# Side-chain preferences of a nanobody against a DUF2283 protein

The target is a bacterial DUF2283 domain-containing protein. Its site spans several β-strands and their neighbouring loops, mixing acidic side chains with nonpolar and aromatic patches.

Target sequence: MKPLKVTYDGEANAAYIYLTDPQVQPKSAYTYPCDPIAVDGMINLDFDRSGVLIGIEVLAADSKLPPFLLESAERIDRKGS

Starting nanobody (VHH) sequence: DVQLVESGGGLVQPGGSLRLSCAASGFTFDIKSLSWFRQAPGKEREFIGAIYWNVGVTYYADSEKGRFTISRDNSKNTLYLQMNSLRPEDTAVYYCAALLFRYDSSGFRYYYWGQGTLVTVSS

Computed backbone of the complex, before any changes:
Amino acid sequence: MKPLKVTYDGEANAAYIYLTDPQVQPKSAYTYPCDPIAVDGMINLDFDRSGVLIGIEVLAADSKLPPFLLESAERIDRKGS
Amino acid sequence: DVQLVESGGGLVQPGGSLRLSCAASGFTFDIKSLSWFRQAPGKEREFIGAIYWNVGVTYYADSEKGRFTISRDNSKNTLYLQMNSLRPEDTAVYYCAALLFRYDSSGFRYYYWGQGTLVTVSS
């Protein structure tokens, strides 16, 4: 059993949880933002065209995810700078 | 590659207003979200708010509710930040950031950043 891939961008304070093998790279068709008031933040569900959940984007990740997850996440700080 | 160019920064007096722009360009372009961040001297980069491009939903950090408004012009691929009632503590470099639907060559999704535009709020 392979662990799920989690990335963390410390510049954005944003994490992404990959629910599929990143090497497959399924195309996201829809993003469904959770109610920002209800979840007190920004958590977004990404789905493919078939309606399969393929990823979760979490902003303010250091307050919304447990520290052990962020500490084990692959750091991807800054792209294109 | 995606390019983000912020503009509209400058010197403004406390209580004033300023509108920042972020022009997005790129050839294989599939924006999921565009966001505003800022970084004051000596502080970590702080999220201000975002718009999710296809659905048009906006979200703001709690600290900025009521003073800042995010909007867009789809025909120009441009994100705006309207800042009102500016205070000296709003002095910072303001960054636009993009998250795309596509993956980069490493198989991950990355935030892409502009160069930033400086806003100074001082009397």

All structures and outcomes are computed, and none has been checked by experiment. Numbering is sequential along each chain and follows no antibody scheme. Each variant is made from, and compared with, the incumbent, the best design so far.

## CDR2 and the strand surface

Within the binder, changing Y to F at position 52 decreases predicted affinity. The tyrosine lies against target T31, M42 and N44 and hydrogen-bonds to N44 and E57. Losing its hydroxyl plausibly explains the decline, although the variant cannot be placed reliably on the target.

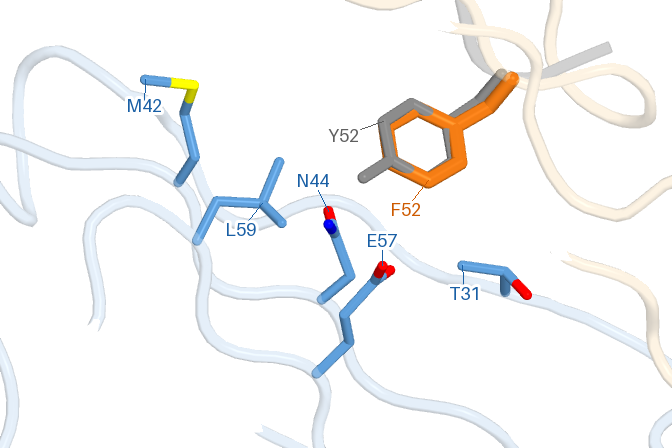
Y to F at position 52, with the old side chain gray, the new one orange, and target T31, M42, N44, E57 and L59 blue. Here and below, any dashes link polar atoms that lie close in one sampled model; only those that persist from model to model count as bonds in the text.

After changing A to D at position 50, the binder is predicted to bind more loosely. The alanine only grazes target M42. No dependable pose emerges for aspartate, but a charge may be poorly tolerated beside this nonpolar residue.

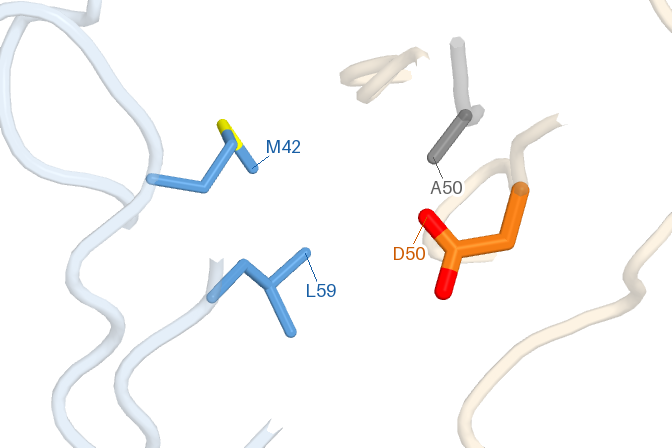
A to D at position 50, with target M42 and L59.

## CDR3 across the strands and loops

The change from Y to H at position 111 is predicted to be unfavorable for binding. Tyrosine covers target A12 and A14 and hydrogen-bonds to E57. The smaller, more polar histidine may cover the alanines less well, though its placement is uncertain.

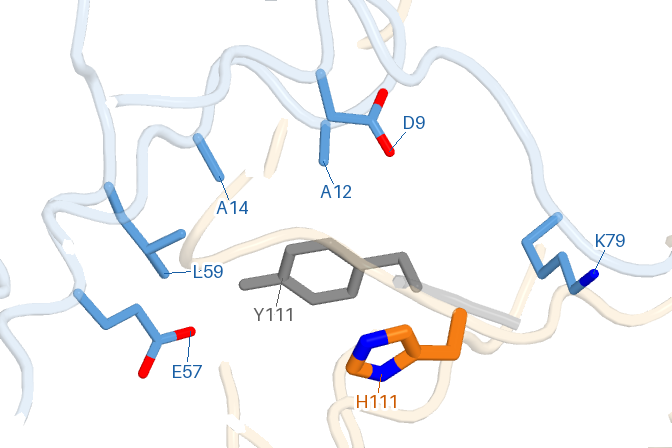
Y to H at position 111, overlaid on the earlier pose, with target A12, A14 and E57.

The variant changing Y to L at position 112 is a weaker predicted binder than the incumbent. This tyrosine has no persistent target contact and the variant has no reliable pose, so contacts leave the loss unexplained.

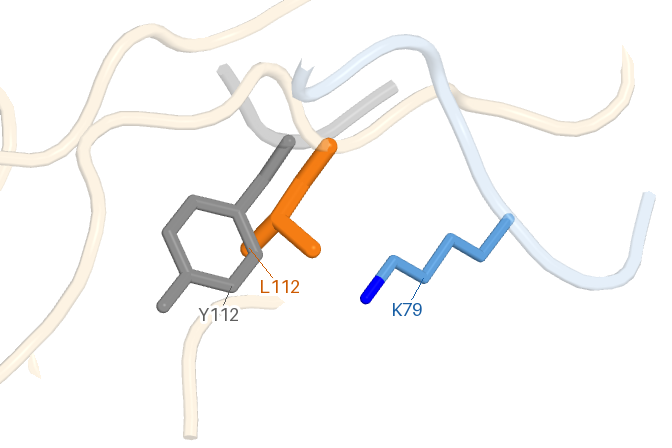
Y to L at position 112, with target K79.

Changing Y to R at position 110 leaves predicted affinity about the same. Arginine keeps the packing against target I76 and adds a hydrogen bond to its backbone. Elsewhere, binder Y52 loses its bond to target E57 and binder V57 leaves target P33, perhaps offsetting that gain. The starting design remains the incumbent.

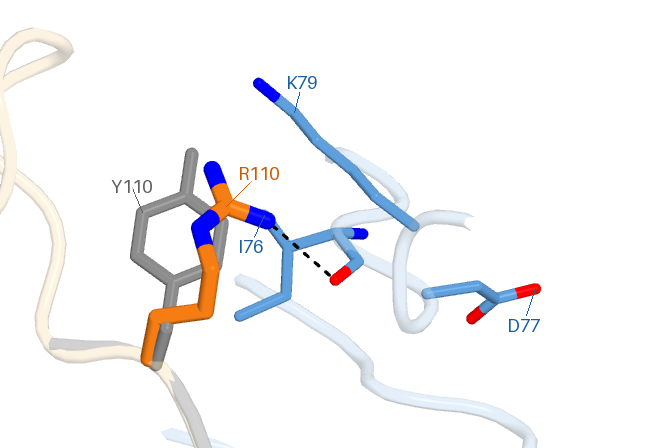
Y to R at position 110, with target I76, D77 and K79.

After changing R to L at position 109, the binder is predicted to bind tighter, and this variant becomes the incumbent. Leucine gives up a salt bridge with target D46 and a hydrogen bond to Y16, yet still packs against Y16 and bonds through its backbone to Y18. Binder F108 also gains contact with target Y16. A compact nonpolar residue may suit this aromatic patch, particularly as binder K32 already pairs with target D46.

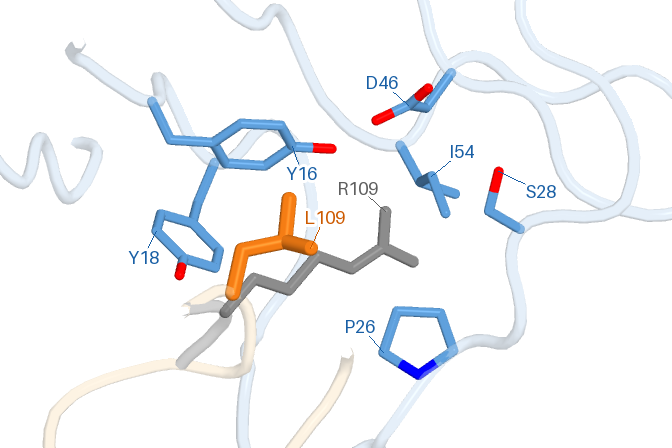
R to L at position 109, with target Y16, Y18 and D46.

The change from Y to H at position 103 is neutral for predicted binding and is not kept. Tyrosine rests on target Q25 and P26 and bonds to the P26 backbone, whereas histidine makes no lasting contact. The pose shifts and binder F108 gains packing on target K5 and T7, which may compensate.

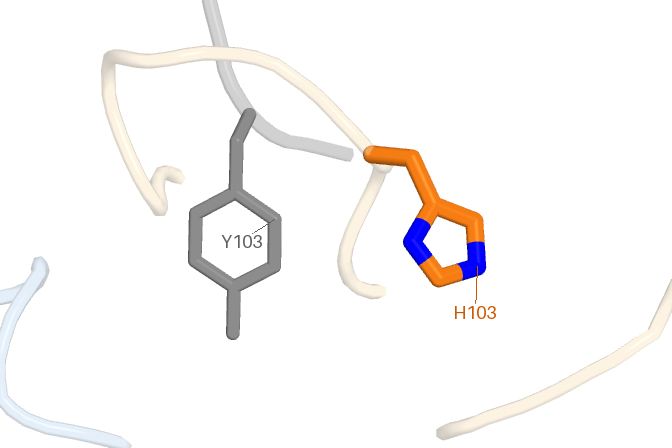
Y to H at position 103, with the old binder overlaid on the new pose and no target residue near enough to draw.

The variant changing Y to N at position 111 is predicted to be a far weaker binder than the incumbent. Here tyrosine packs against target D9, A12 and A14. Asparagine yields no trustworthy pose, but a short amide probably cannot replace the ring's broad surface.

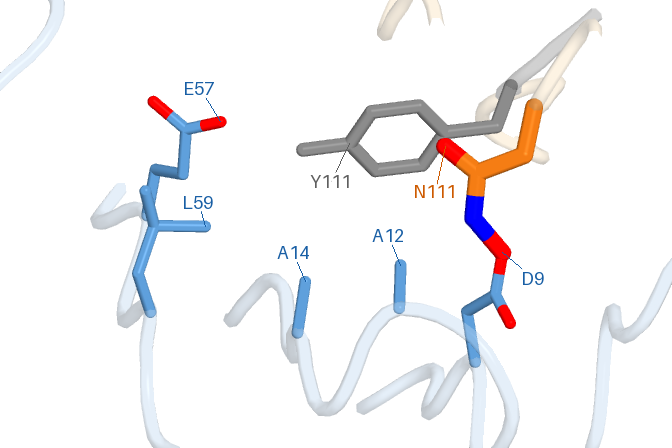
Y to N at position 111, with target D9, A12 and A14.

## CDR1 and CDR2 around target K27 and P33

Changing D to N at position 30 does not appreciably alter predicted affinity, and aspartate stays. Neutralizing this CDR1 residue removes its salt bridge with target K27, and the pose shifts, trading contacts elsewhere. The bridge therefore appears dispensable.

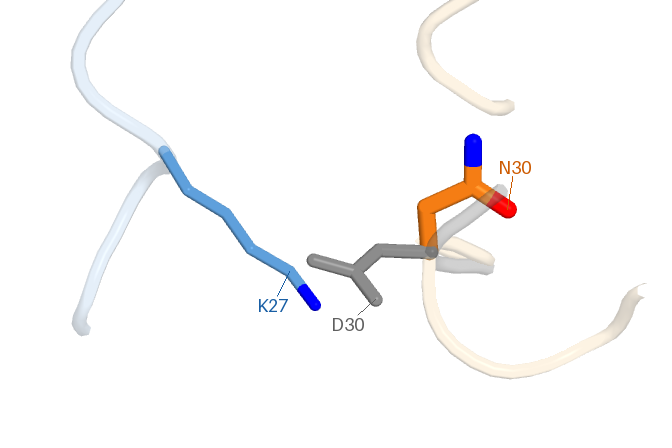
D to N at position 30, with target K27.

After changing Y to V at position 59, the binder is expected to bind tighter, and the change is carried forward. Valine retains contact with target P33 and M42 while giving up P36 and a hydrogen bond to N44. The pose shifts, bringing binder V55 against target Y30 and binder F108 against target K5 and T7, while some other CDR3 contacts lapse. The smaller side chain may let the nanobody settle more comfortably.

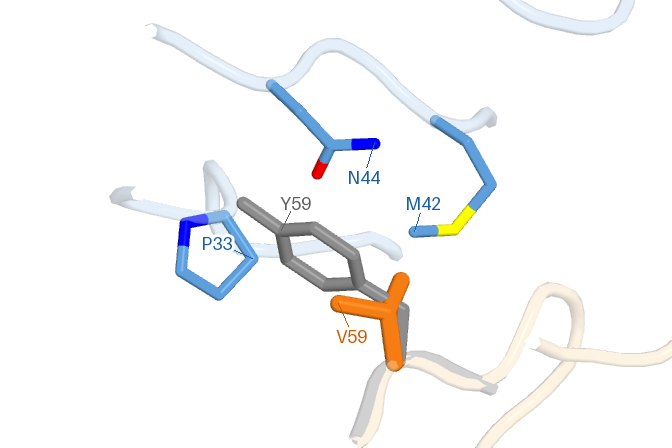
Y to V at position 59, with the old binder overlaid on the new pose beside target P33, M42 and N44.

## The CDR3 tip and the CDR2 flank

The change from F to Q at position 108 is computed to be unfavorable for binding. Phenylalanine lies among target K5, T7, Y18, P22 and E74. Glutamine hydrogen-bonds to K5 and E74 but packs only against K5 and T7, suggesting that polar bonds do not repay the lost contact with Y18 and P22.

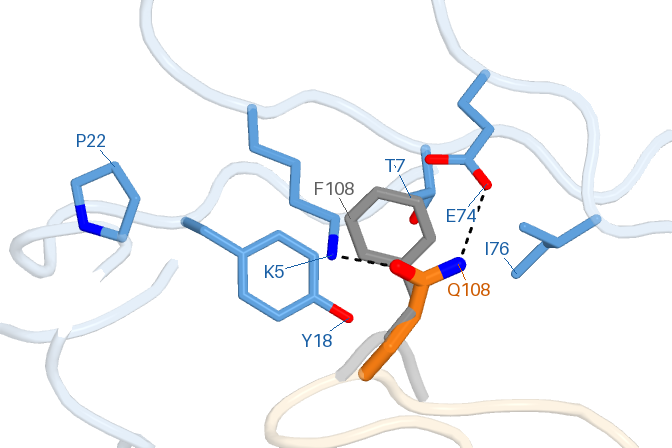
F to Q at position 108, with target K5, T7, Y18, P22 and E74.

The variant changing V to W at position 59 is a weaker predicted binder than the incumbent. Tryptophan reaches the same target residues, P33 and M42, while binder F108 loses target K5. Since tyrosine also trails valine, aromatic bulk seems unhelpful here.

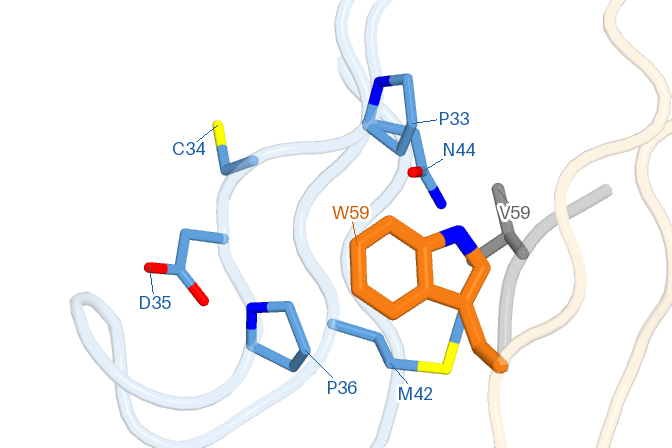
V to W at position 59, with target P33, P36, M42 and N44.

Changing S to M at position 105 leaves modelled affinity essentially unchanged, so serine is retained. Its backbone hydrogen bond to target Q23 gives way to a glancing contact, implying that this bond contributes little.

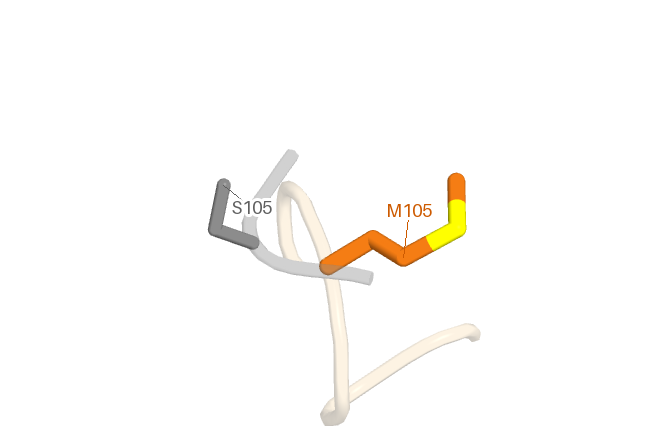
S to M at position 105, with no target residue near enough to draw.

After changing V to Q at position 57, the binder is expected to bind more loosely. Valine sits against target P33, whereas glutamine only brushes T31 and P33, and binder Y52 loses its packing on target E57. The proline ring seems better matched by a short nonpolar neighbour.

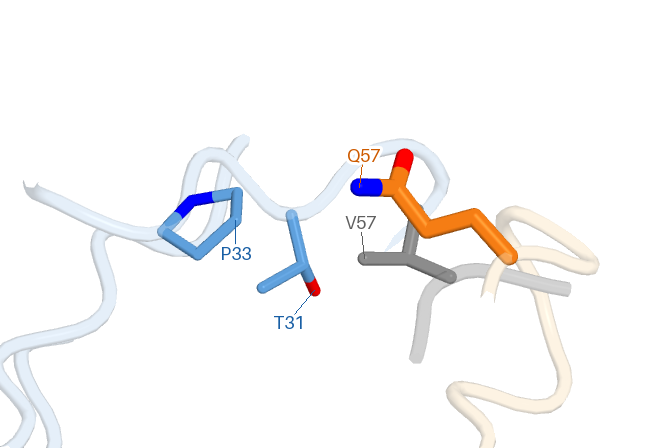
V to Q at position 57, with target T31 and P33.

## CDR1 and CDR3 on the strand surface

The change from Y to V at position 111 is predicted to be strongly unfavorable for binding. The tyrosine it replaces covers target D9, A12 and A14, and the variant has no dependable pose. Taken with histidine and asparagine, this suggests that a large ring matters and that nonpolar character alone is insufficient.

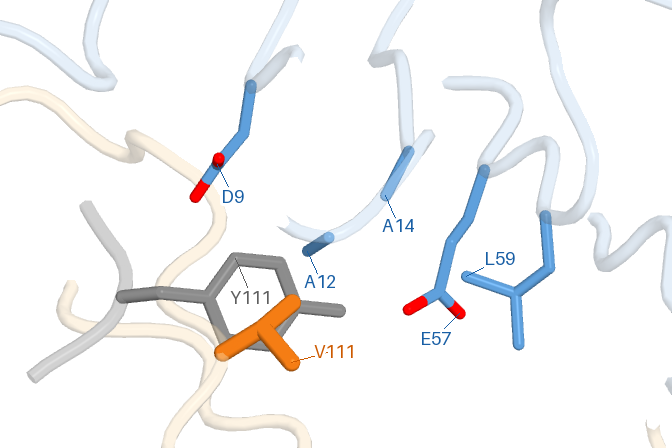
Y to V at position 111, with target D9, A12 and A14.

The variant changing K to N at position 32 is modelled as a weaker binder than the incumbent. Lysine packs against target Y16 and forms a salt bridge with D46, which the shorter, neutral asparagine scarcely reaches. With leucine at binder position 109, the change probably leaves that acid without a countercharge.

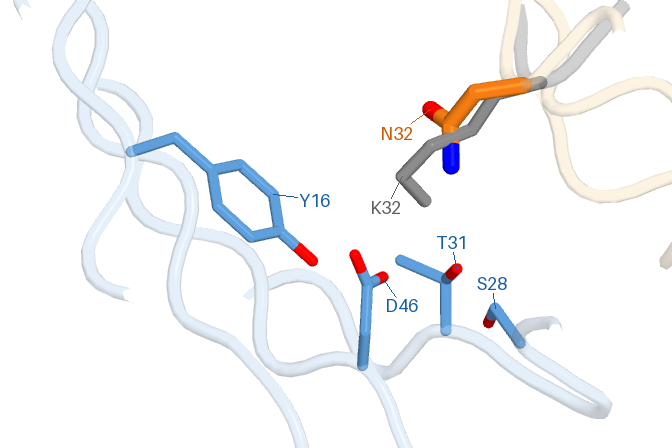
K to N at position 32, with target Y16, S28, T31 and D46.

Changing F to M at position 108 makes little difference to predicted affinity, and phenylalanine stays. Methionine loses target T7 but preserves packing against K5, Y18, P22 and E74. Set beside glutamine, this points to a need for nonpolar bulk, whether aromatic or not.

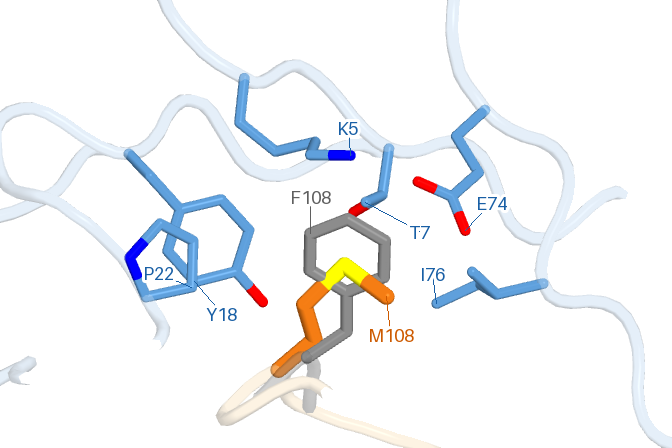
F to M at position 108, with target K5, T7, Y18, P22 and E74.

After changing L to K at position 99, the binder is predicted to bind tighter, and the variant becomes the incumbent. Leucine hardly meets target E57, whereas lysine forms a salt bridge with it, a plausible source of the gain. Binder F101 and Y103 also engage target K27 and P26, respectively, although packing on target D9, E11 and Y16 recedes.

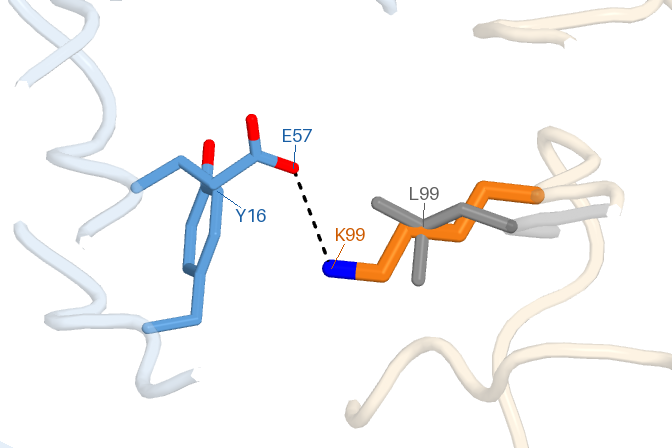
L to K at position 99, with target Y16 and E57.

## The interface as a whole

The best design combines R to L at position 109, Y to V at position 59 and L to K at position 99. Its predicted binding is far better than that of the start, and its interface is modelled with moderate confidence.

Final sequence: DVQLVESGGGLVQPGGSLRLSCAASGFTFDIKSLSWFRQAPGKEREFIGAIYWNVGVTVYADSEKGRFTISRDNSKNTLYLQMNSLRPEDTAVYYCAAKLFRYDSSGFLYYYWGQGTLVTVSS

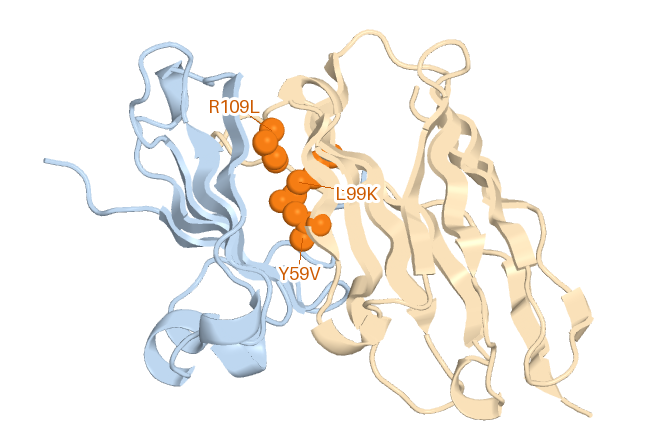
The final complex, with the target pale blue, the binder pale orange and side chains differing from the start as orange spheres.

The predictions favor lysines at binder positions 32 and 99, facing target D46 and E57, and tyrosines at 52, for hydrogen bonds to target N44 and E57, and at 111, over target A12. Around these they favor nonpolar side chains: valines at 57 and 59 beside target P33, phenylalanine or methionine at 108 against target Y18, and leucine over arginine at 109. Binder positions 30, 103, 105 and 110 tolerate the replacements tried.

In the binder, the predictions disfavor shrinking Y111, removing the Y52 hydroxyl or the K32 charge, and placing aspartate at 50, glutamine at 57 or 108, a large aromatic at 59, or leucine at 112.